Editing an antibody against a 2Fe-2S ferredoxin-type protein

Let us begin with the surface this antibody covered. It was mostly loops, with an acidic patch, a stretch rich in glycine and cysteine, and a few hydrophobic side chains. It belonged to a 2Fe-2S ferredoxin-type domain-containing protein from a Flavobacteriaceae bacterium.

The target sequence was: MNDEAFLKIILDGQENVLTIDSSKTILDWALDNEIDAPYSCQGGACCTCIARLKNGEVEMSENSILSQEEIDEGLILTCISIPKTKNILVDYDDI

The starting antibody Fv was: VH: EVQLVESGGGLIQPGGSLRLSCVVSGFYVYRRDMSWIRQAPGKGLEWVSVILVLGQTLYADSVKGRFTISRDSSQNTLYLQMNSLRAEDTAVYYCARLNEFFGAWGQGTLVTVSS VL: DIQMTQSPSPLSASVGDRVTITCQASQDISNYLNWYQQKPGKAPKLLIHDATSLQAGVPSRFSGSGSGTDFTFTISSLQPEDIATYYCQQGYTDTGTFGGGTKVEIK

Backbone model:
């Protein structure tokens, strides 16, 4: 039984609020809800899916692209980020 | 609705310069990887350049050092500055949004480099 | 750079024929291979991405297969509106290299 969580996505000047759980990445939740989220998977590099985490927490399964400084500033790779808190705000426009 | 509209093409002499523009609507140009792709008359598609979301730029060897890709977030516009133009640069130039593949294209703008 | 070798070019076929176009990459590109259709005077149109995934609105007579270095694009029953040039393109690197194209004509 997964606890219900809420994800707000800011993309292209629009806000979308989704009901989610921890079963899928942030990117997968966006795409499954027909949000035109940016992504590219090029030989294992996923830099296009970058966004800023403004509220909540995620766990990234692996990261070869973001420096520690970028992570400390709140940047995440949405294609590998699993939601970990009940309220999450992800801003694709603030990078 | 996603739209890409190129402009700035025309007739120019070898050695000249042109700047192509691609005005984008339906998404923010700085949030996507953006490319220029060209097609010489009667020929195939040739990738020219890309600007990645984090700002890195890459160029085909045939244009490296002569062409510069850039973008202007306030005008939501992609640019290609073409310097030292040669006859072999004659082509229709398309801008395209890259999302692992080129799913959105403009209509193209013709550049003719001729004496 | 990754080289994309596309064959045949050109190709002539009759309405109703099964048409097959192949594309070979100079290195393993997994399934990052895309197919485009271009009609005269028009921008290319994406038909298939990631080797096999059909874009919404693309007729089911179009299909793709393959992985690694060898890829195939098939039109199961050629229609008159399918007269076009078809391009493969590798999406494995940011440089997005295209094949040379296959012009499909009706006999």

Every structure and outcome here was computed, so the verdicts reflect predicted interface scores and no measured affinity. H: and L: mark the antibody's heavy and light chains, and residues without a prefix are the target's. Numbering runs sequentially along each chain. Each trial was made from, and compared with, the best design so far, which I will call the parent.

1. We start with H:Asn99Ser, in CDR-H3, where the asparagine had rested against Tyr39 and hydrogen-bonded to its backbone. Predicted binding was weaker, and the parent stayed. The variant could not be placed reliably on the target, so I can only suggest that serine was too short to do the amide's job.

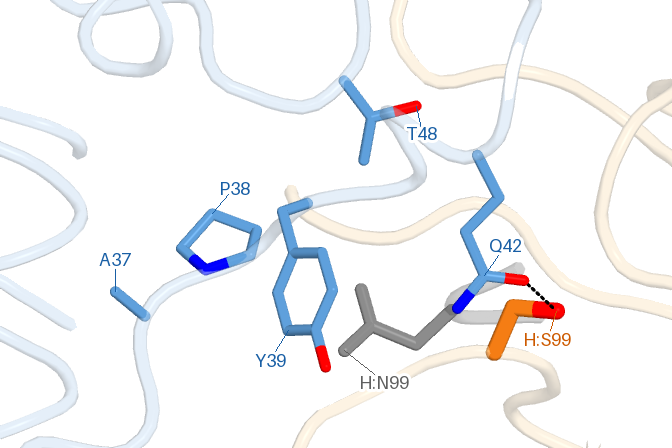
H:Asn99Ser is shown near Pro38, Tyr39 and Gln42, with the old side chain gray, the new one orange and target residues blue. The close-ups each come from a single predicted structure, whose polar contacts are dashed; the text goes by what most predictions agree on, which may be fewer bonds.

2. Next came H:Tyr30Arg, in CDR-H1. The tyrosine had hydrogen-bonded to the backbone of Asp93. Predicted affinity was essentially unchanged, and the edit was not adopted. Arginine made the same bond and lay against Asp93, while L:Tyr32 picked up contact with Gln42. Apparently either side chain could serve as the donor.

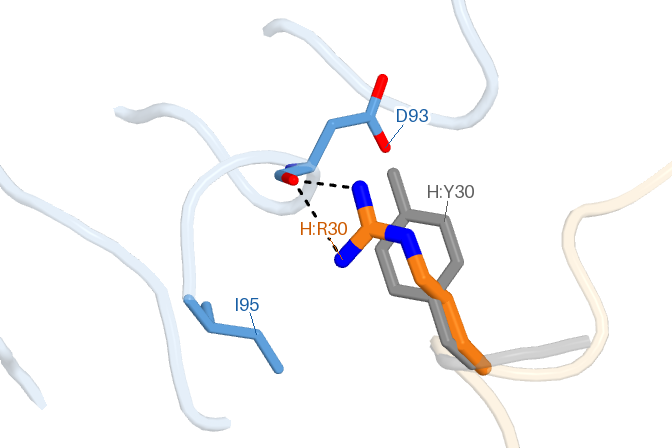
H:Tyr30Arg is shown beside Asp93 and Ile95.

3. This trial paired H:Val53Arg in CDR-H2 with L:Gly91Lys in CDR-L3. The valine had sat against Thr48, and the glycine had grazed Cys41 and Gln42. The pair was inferior by the score and was dropped. No dependable pose emerged. Two long, charged side chains may have crowded sites suited to small ones, but we cannot separate their effects.

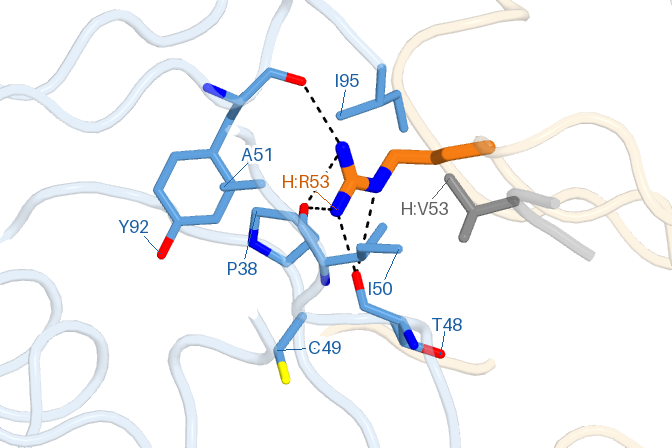
H:Val53Arg is shown with target residues including Thr48, Ile50 and Tyr92.

4. Now consider H:Arg32Val with H:Glu100Thr. The CDR-H1 arginine had formed salt bridges with Asp12 and Asp36, bonded to the Asp36 backbone and leaned on Pro38. The CDR-H3 glutamate had only brushed Tyr39, Ser40 and Cys41. Predicted affinity decreased sharply, and the parent stood. The variant's placement was uncertain. Losing a positive charge between two aspartates was a plausible cause, although neither edit was isolated.

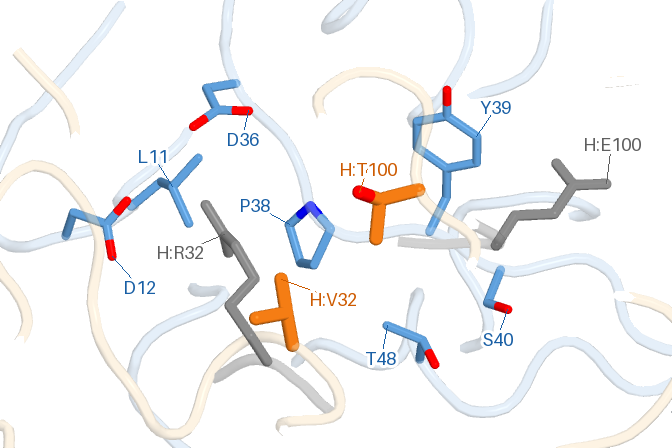
H:Arg32Val and H:Glu100Thr are laid onto the parent's pose, near Asp12, Asp36, Pro38 and Tyr39.

5. H:Arg97Met changed a CDR-H3 residue that had formed a salt bridge with Asp36. The modelled interface deteriorated greatly, and the edit was discarded. There was no trustworthy pose to inspect. Methionine kept much of arginine's length without its charge, which suggested that the charge mattered.

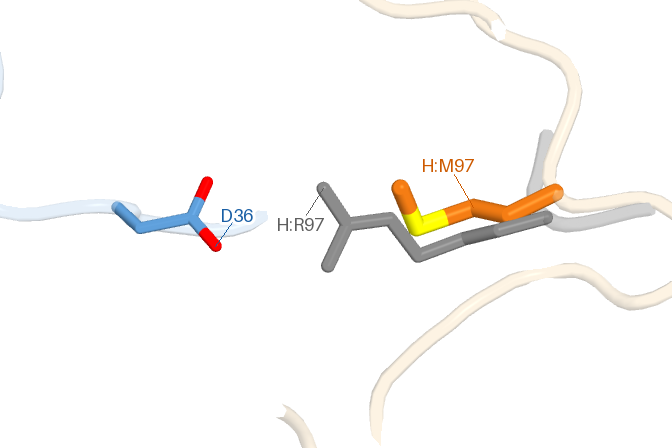
H:Arg97Met is laid onto the parent's pose beside Asp36.

6. H:Tyr30Arg returned, together with H:Phe101Gln in CDR-H3. The tyrosine had bonded to the Asp93 backbone, and the phenylalanine had scarcely reached Tyr39. Predicted binding was stronger, and this design became the parent. H:Gln101 lay against Tyr39 and bonded to it through its own backbone, while H:Arg30 held no consistent contact. H:Phe102 gained contact with Leu31 and Glu34, and H:Glu100 approached the similarly charged Asp36. Meanwhile H:Asn99 lost its hold on Tyr39, and H:Leu54 left Ile50. Since the arginine alone had been neutral, the glutamine probably helped by letting CDR-H3 resettle, though the edits may have cooperated.

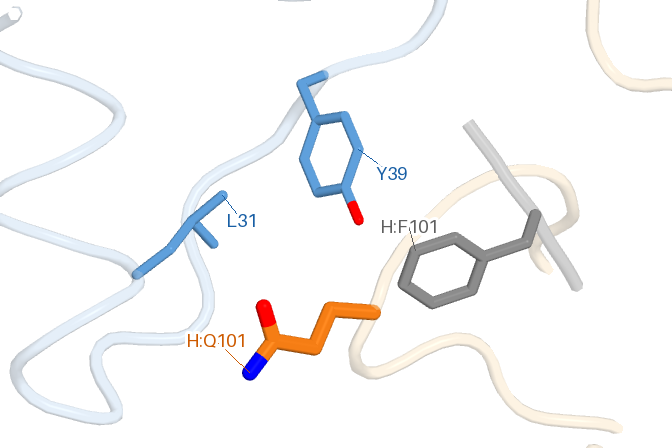
H:Phe101Gln is shown near Leu31 and Tyr39, with the earlier binder laid onto the variant's pose.

7. Back in CDR-H1, H:Asp33Pro replaced an aspartate that had touched Thr48 and hydrogen-bonded to it. Predicted affinity increased greatly, giving us a new parent. Proline stayed against Thr48 without the bond. Notice what happened in CDR-H3: H:Glu100 now bonded to the backbones of Tyr39 and Ser40 and pressed against Ser40. Packing was lost between H:Gln101 and Tyr39, H:Phe102 and Leu31, and L:Tyr32 and Cys41. Proline may have stiffened its loop, and shedding a negative charge may have suited this acidic target.

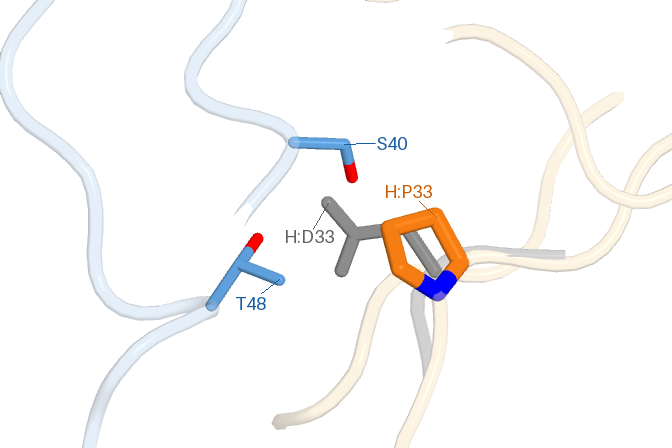
H:Asp33Pro is shown with Ser40 and Thr48.

8. In CDR-L3, L:Thr93Ala trimmed a threonine that had lightly touched Gln42. The variant was about level by the score, so the parent remained. Alanine merely skimmed Gln42 and Gly43, and presumably neither side chain contributed much at this edge of the interface.

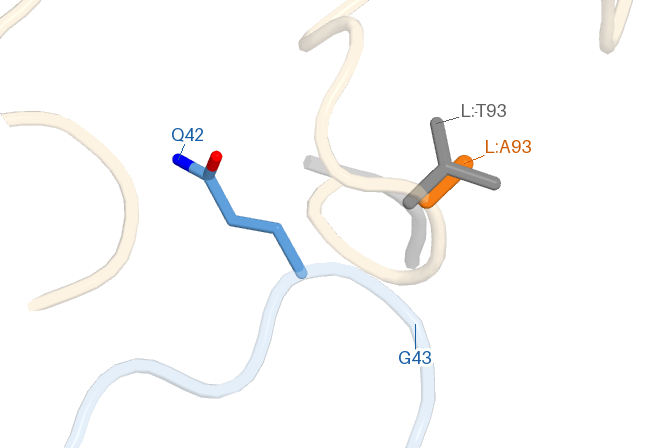
L:Thr93Ala is shown beside Gln42 and Gly43.

9. H:Tyr28Pro came with L:Gly91Ala. The CDR-H1 tyrosine had lain against Asp12 and Asp93, its backbone bonding to Asp12, while the glycine had just reached Gln42. Predicted binding was much weaker, and neither edit was kept. Proline retained only the packing against Asp12, and alanine grazed Ser40, Cys41 and Gln42. Bonds to the target's backbone also disappeared, from H:Arg30 to Asp93, H:Arg31 to Ile50 and H:Glu100 to Ser40. Proline's lack of a backbone NH could explain the lost bond to Asp12, but the alanine may have shared responsibility for the outcome.

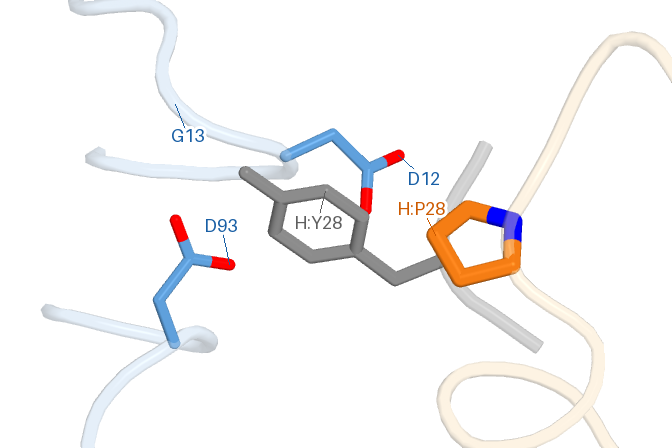
H:Tyr28Pro is shown with Asp12, Gly13 and Asp93.

10. Two tyrosines changed in H:Tyr28His and L:Tyr92Asp. The first had engaged Asp12 and Asp93. The second, in CDR-L3, had covered Gly43 and bonded to it backbone to backbone. The result was far inferior by the score and was set aside. Both replacements made only glancing contacts, and H:Glu100 let go of Ser40. Perhaps the large rings had steadied both loops, or the added negative charge was unwelcome, but this pairing could not tell us which.

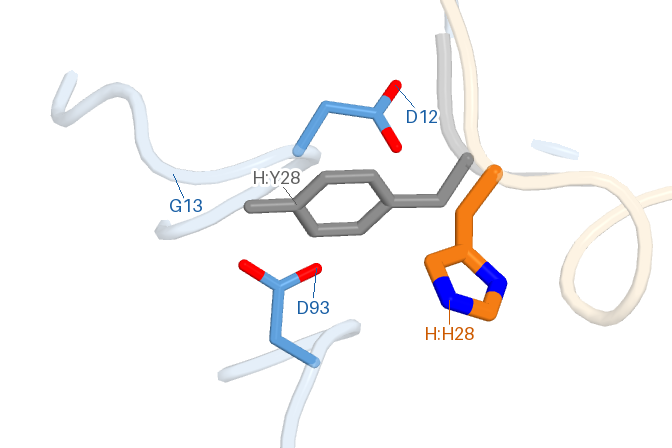
H:Tyr28His is shown with Asp12, Gly13 and Asp93.

11. What about H:Glu100Ile? The glutamate had sat near the like charge of Asp36, while nestling against Tyr39 and Ser40 and bonding to their backbones. The modelled interface deteriorated severely, so glutamate stayed. Isoleucine hardly reached Tyr39 and Gln42. In CDR-H1, H:Arg31 gained a salt bridge and other contacts with Asp93, but H:Tyr28 and H:Arg30 lost their hydrogen bonds. I would infer that a polar group able to bond to the target's backbone was worth more than relief from repulsion.

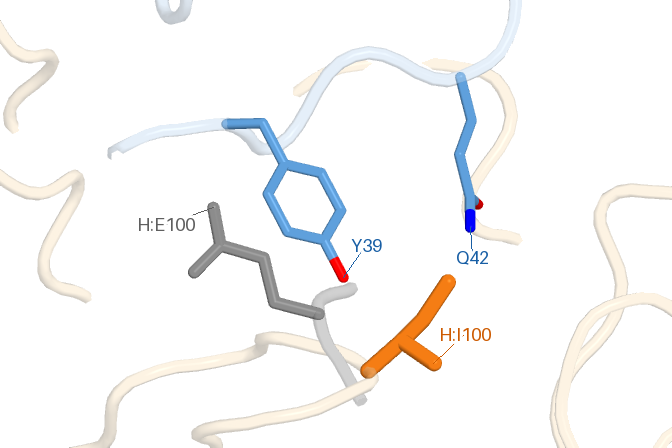
H:Glu100Ile is shown near Tyr39 and Gln42, with the earlier binder laid onto the variant's pose.

12. Further along CDR-H3, H:Phe102Leu replaced a ring that had rested on Glu34 and Asp36. Predicted affinity decreased, and the parent was retained. Leucine only brushed Asp36, and although H:Gln101 regained its packing against Tyr39, H:Glu100 lost its bond to Ser40. The broad, flat ring probably supported the loop better than a smaller, branched side chain could.

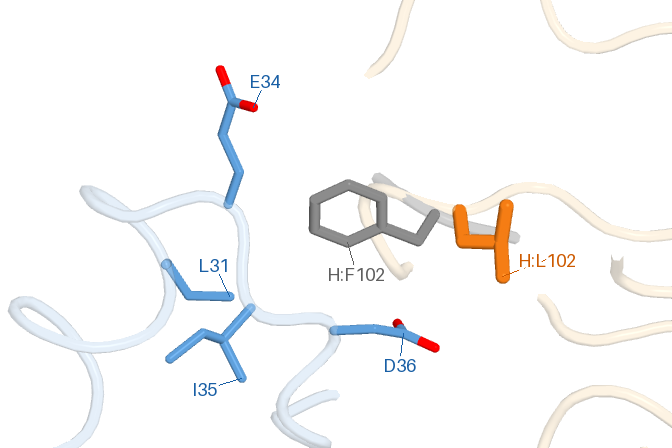
H:Phe102Leu is shown with Leu31, Glu34, Ile35 and Asp36.

13. H:Asn99Gln lengthened a side chain that, in this parent, had only faint contact with Tyr39, Ser40 and Gln42. Predicted binding was weaker, and the edit was left behind. Glutamine grazed Tyr39, H:Arg32 came off Pro38, and H:Glu100 moved away from Asp36 but lost its Ser40 bond. With serine also unfavorable earlier, asparagine's size may have been what fitted this loop.

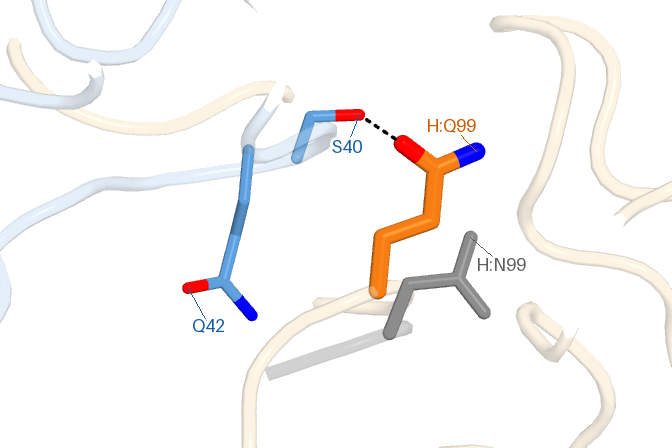
H:Asn99Gln is shown near Ser40 and Gln42.

14. H:Asn99Arg was combined with L:Tyr92Met, changing that same lightly engaged asparagine and the tyrosine that had held Gly43. There was a large decrease in predicted affinity, and both edits were dropped. Arginine scarcely met Tyr39, and methionine found no lasting contact. L:Asp94 gained a hydrogen bond to Ser40 as H:Glu100 lost its grip there. Extra bulk in CDR-H3, the missing ring, or both could have been responsible.

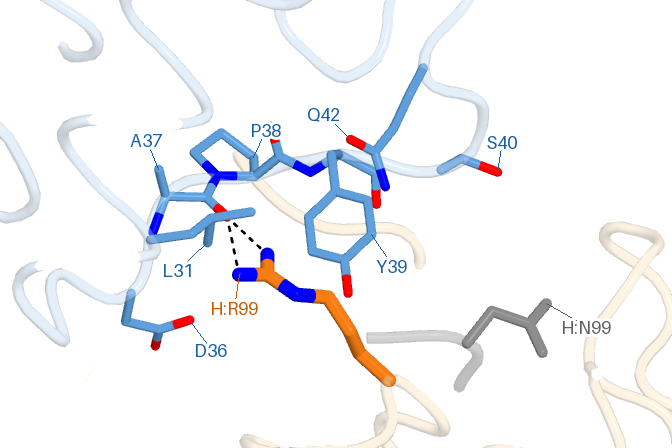
H:Asn99Arg is shown with target residues including Asp36, Tyr39, Ser40 and Gln42.

15. Then came H:Arg32Pro with H:Glu100Asp. The arginine had bridged Asp12 and Asp36 and touched Pro38, and the glutamate had bonded to Tyr39 and Ser40. By the score the variant was far inferior, leaving the parent in place. It yielded no reliable pose. Proline could not form salt bridges, and aspartate may have fallen short of the target's backbone, but their shares remained unknown.

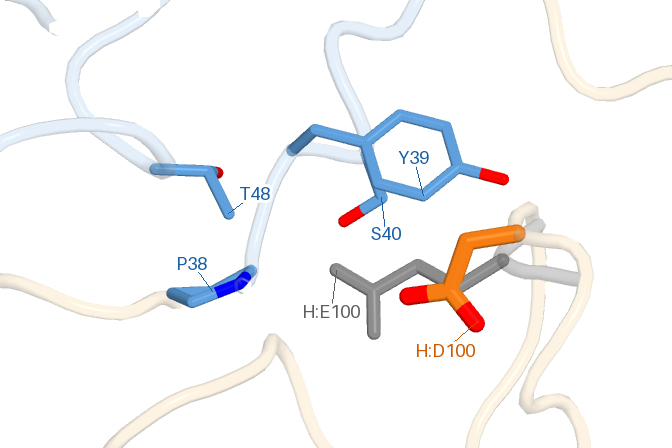
H:Glu100Asp is laid onto the parent's pose, near Pro38, Tyr39, Ser40 and Thr48.

16. H:Arg97Ser put a small polar residue in place of the arginine paired with Asp36. Predicted binding was far weaker, and arginine was kept. The complex could not be modelled with confidence. Serine and methionine, otherwise so different, both lacked a positive charge, which pointed to the salt bridge as the likely loss.

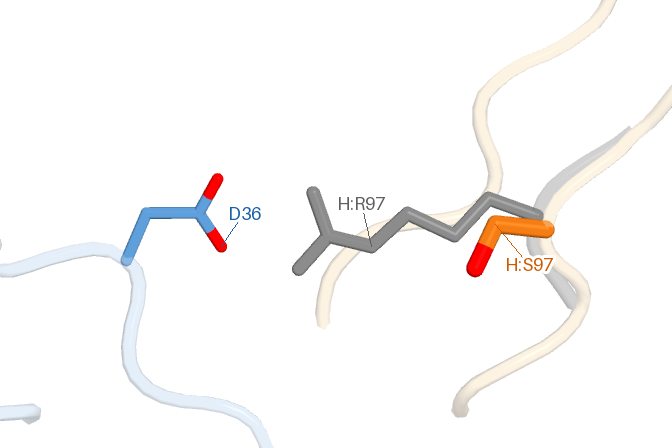
H:Arg97Ser is laid onto the parent's pose beside Asp36.

So the best design overall came from trial 7, carrying H:Tyr30Arg, H:Asp33Pro and H:Phe101Gln with an unchanged light chain. It was far superior to the start by the score, and its interface was predicted with moderate confidence.

Its sequence was: VH: EVQLVESGGGLIQPGGSLRLSCVVSGFYVRRRPMSWIRQAPGKGLEWVSVILVLGQTLYADSVKGRFTISRDSSQNTLYLQMNSLRAEDTAVYYCARLNEQFGAWGQGTLVTVSS VL: DIQMTQSPSPLSASVGDRVTITCQASQDISNYLNWYQQKPGKAPKLLIHDATSLQAGVPSRFSGSGSGTDFTFTISSLQPEDIATYYCQQGYTDTGTFGGGTKVEIK

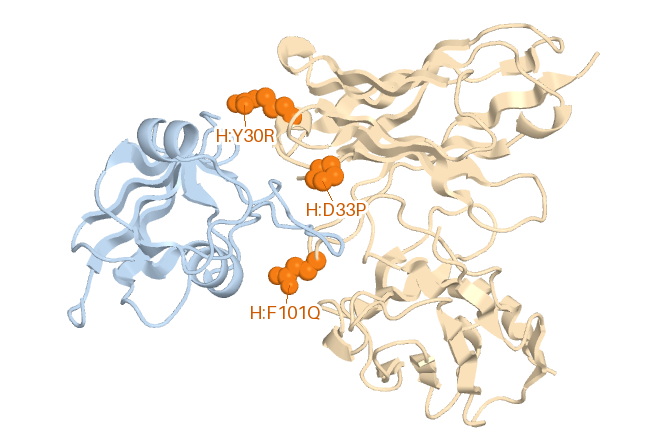
The whole final complex is shown with the target pale blue, the binder pale orange and the side chains that differ from the start as orange spheres.

What, then, did this target want from a binder? The predictions favored positive charge at the acidic patch, most clearly H:Arg97 against Asp36, and probably H:Arg32 between Asp12 and Asp36. They favored polar contacts along Tyr39 and Ser40, made by H:Glu100 and H:Gln101 and flanked by a compact amide at H:Asn99 and an aromatic ring at H:Phe102. Beside Thr48, they strongly preferred the rigid, uncharged H:Pro33 to aspartate.

The rings of H:Tyr28 against Asp12 and L:Tyr92 against Gly43 also seemed worth keeping, as did the small H:Val53 and L:Gly91, though that evidence came only from paired edits. H:Arg31 held the target's backbone at Ile50 and Tyr92, but was never varied. There appeared to be more freedom at H:Arg30 and L:Thr93.

The predictions argued against neutralizing the arginines facing Asp36, resizing H:Asn99, or making H:Glu100 hydrophobic, even with a like charge nearby.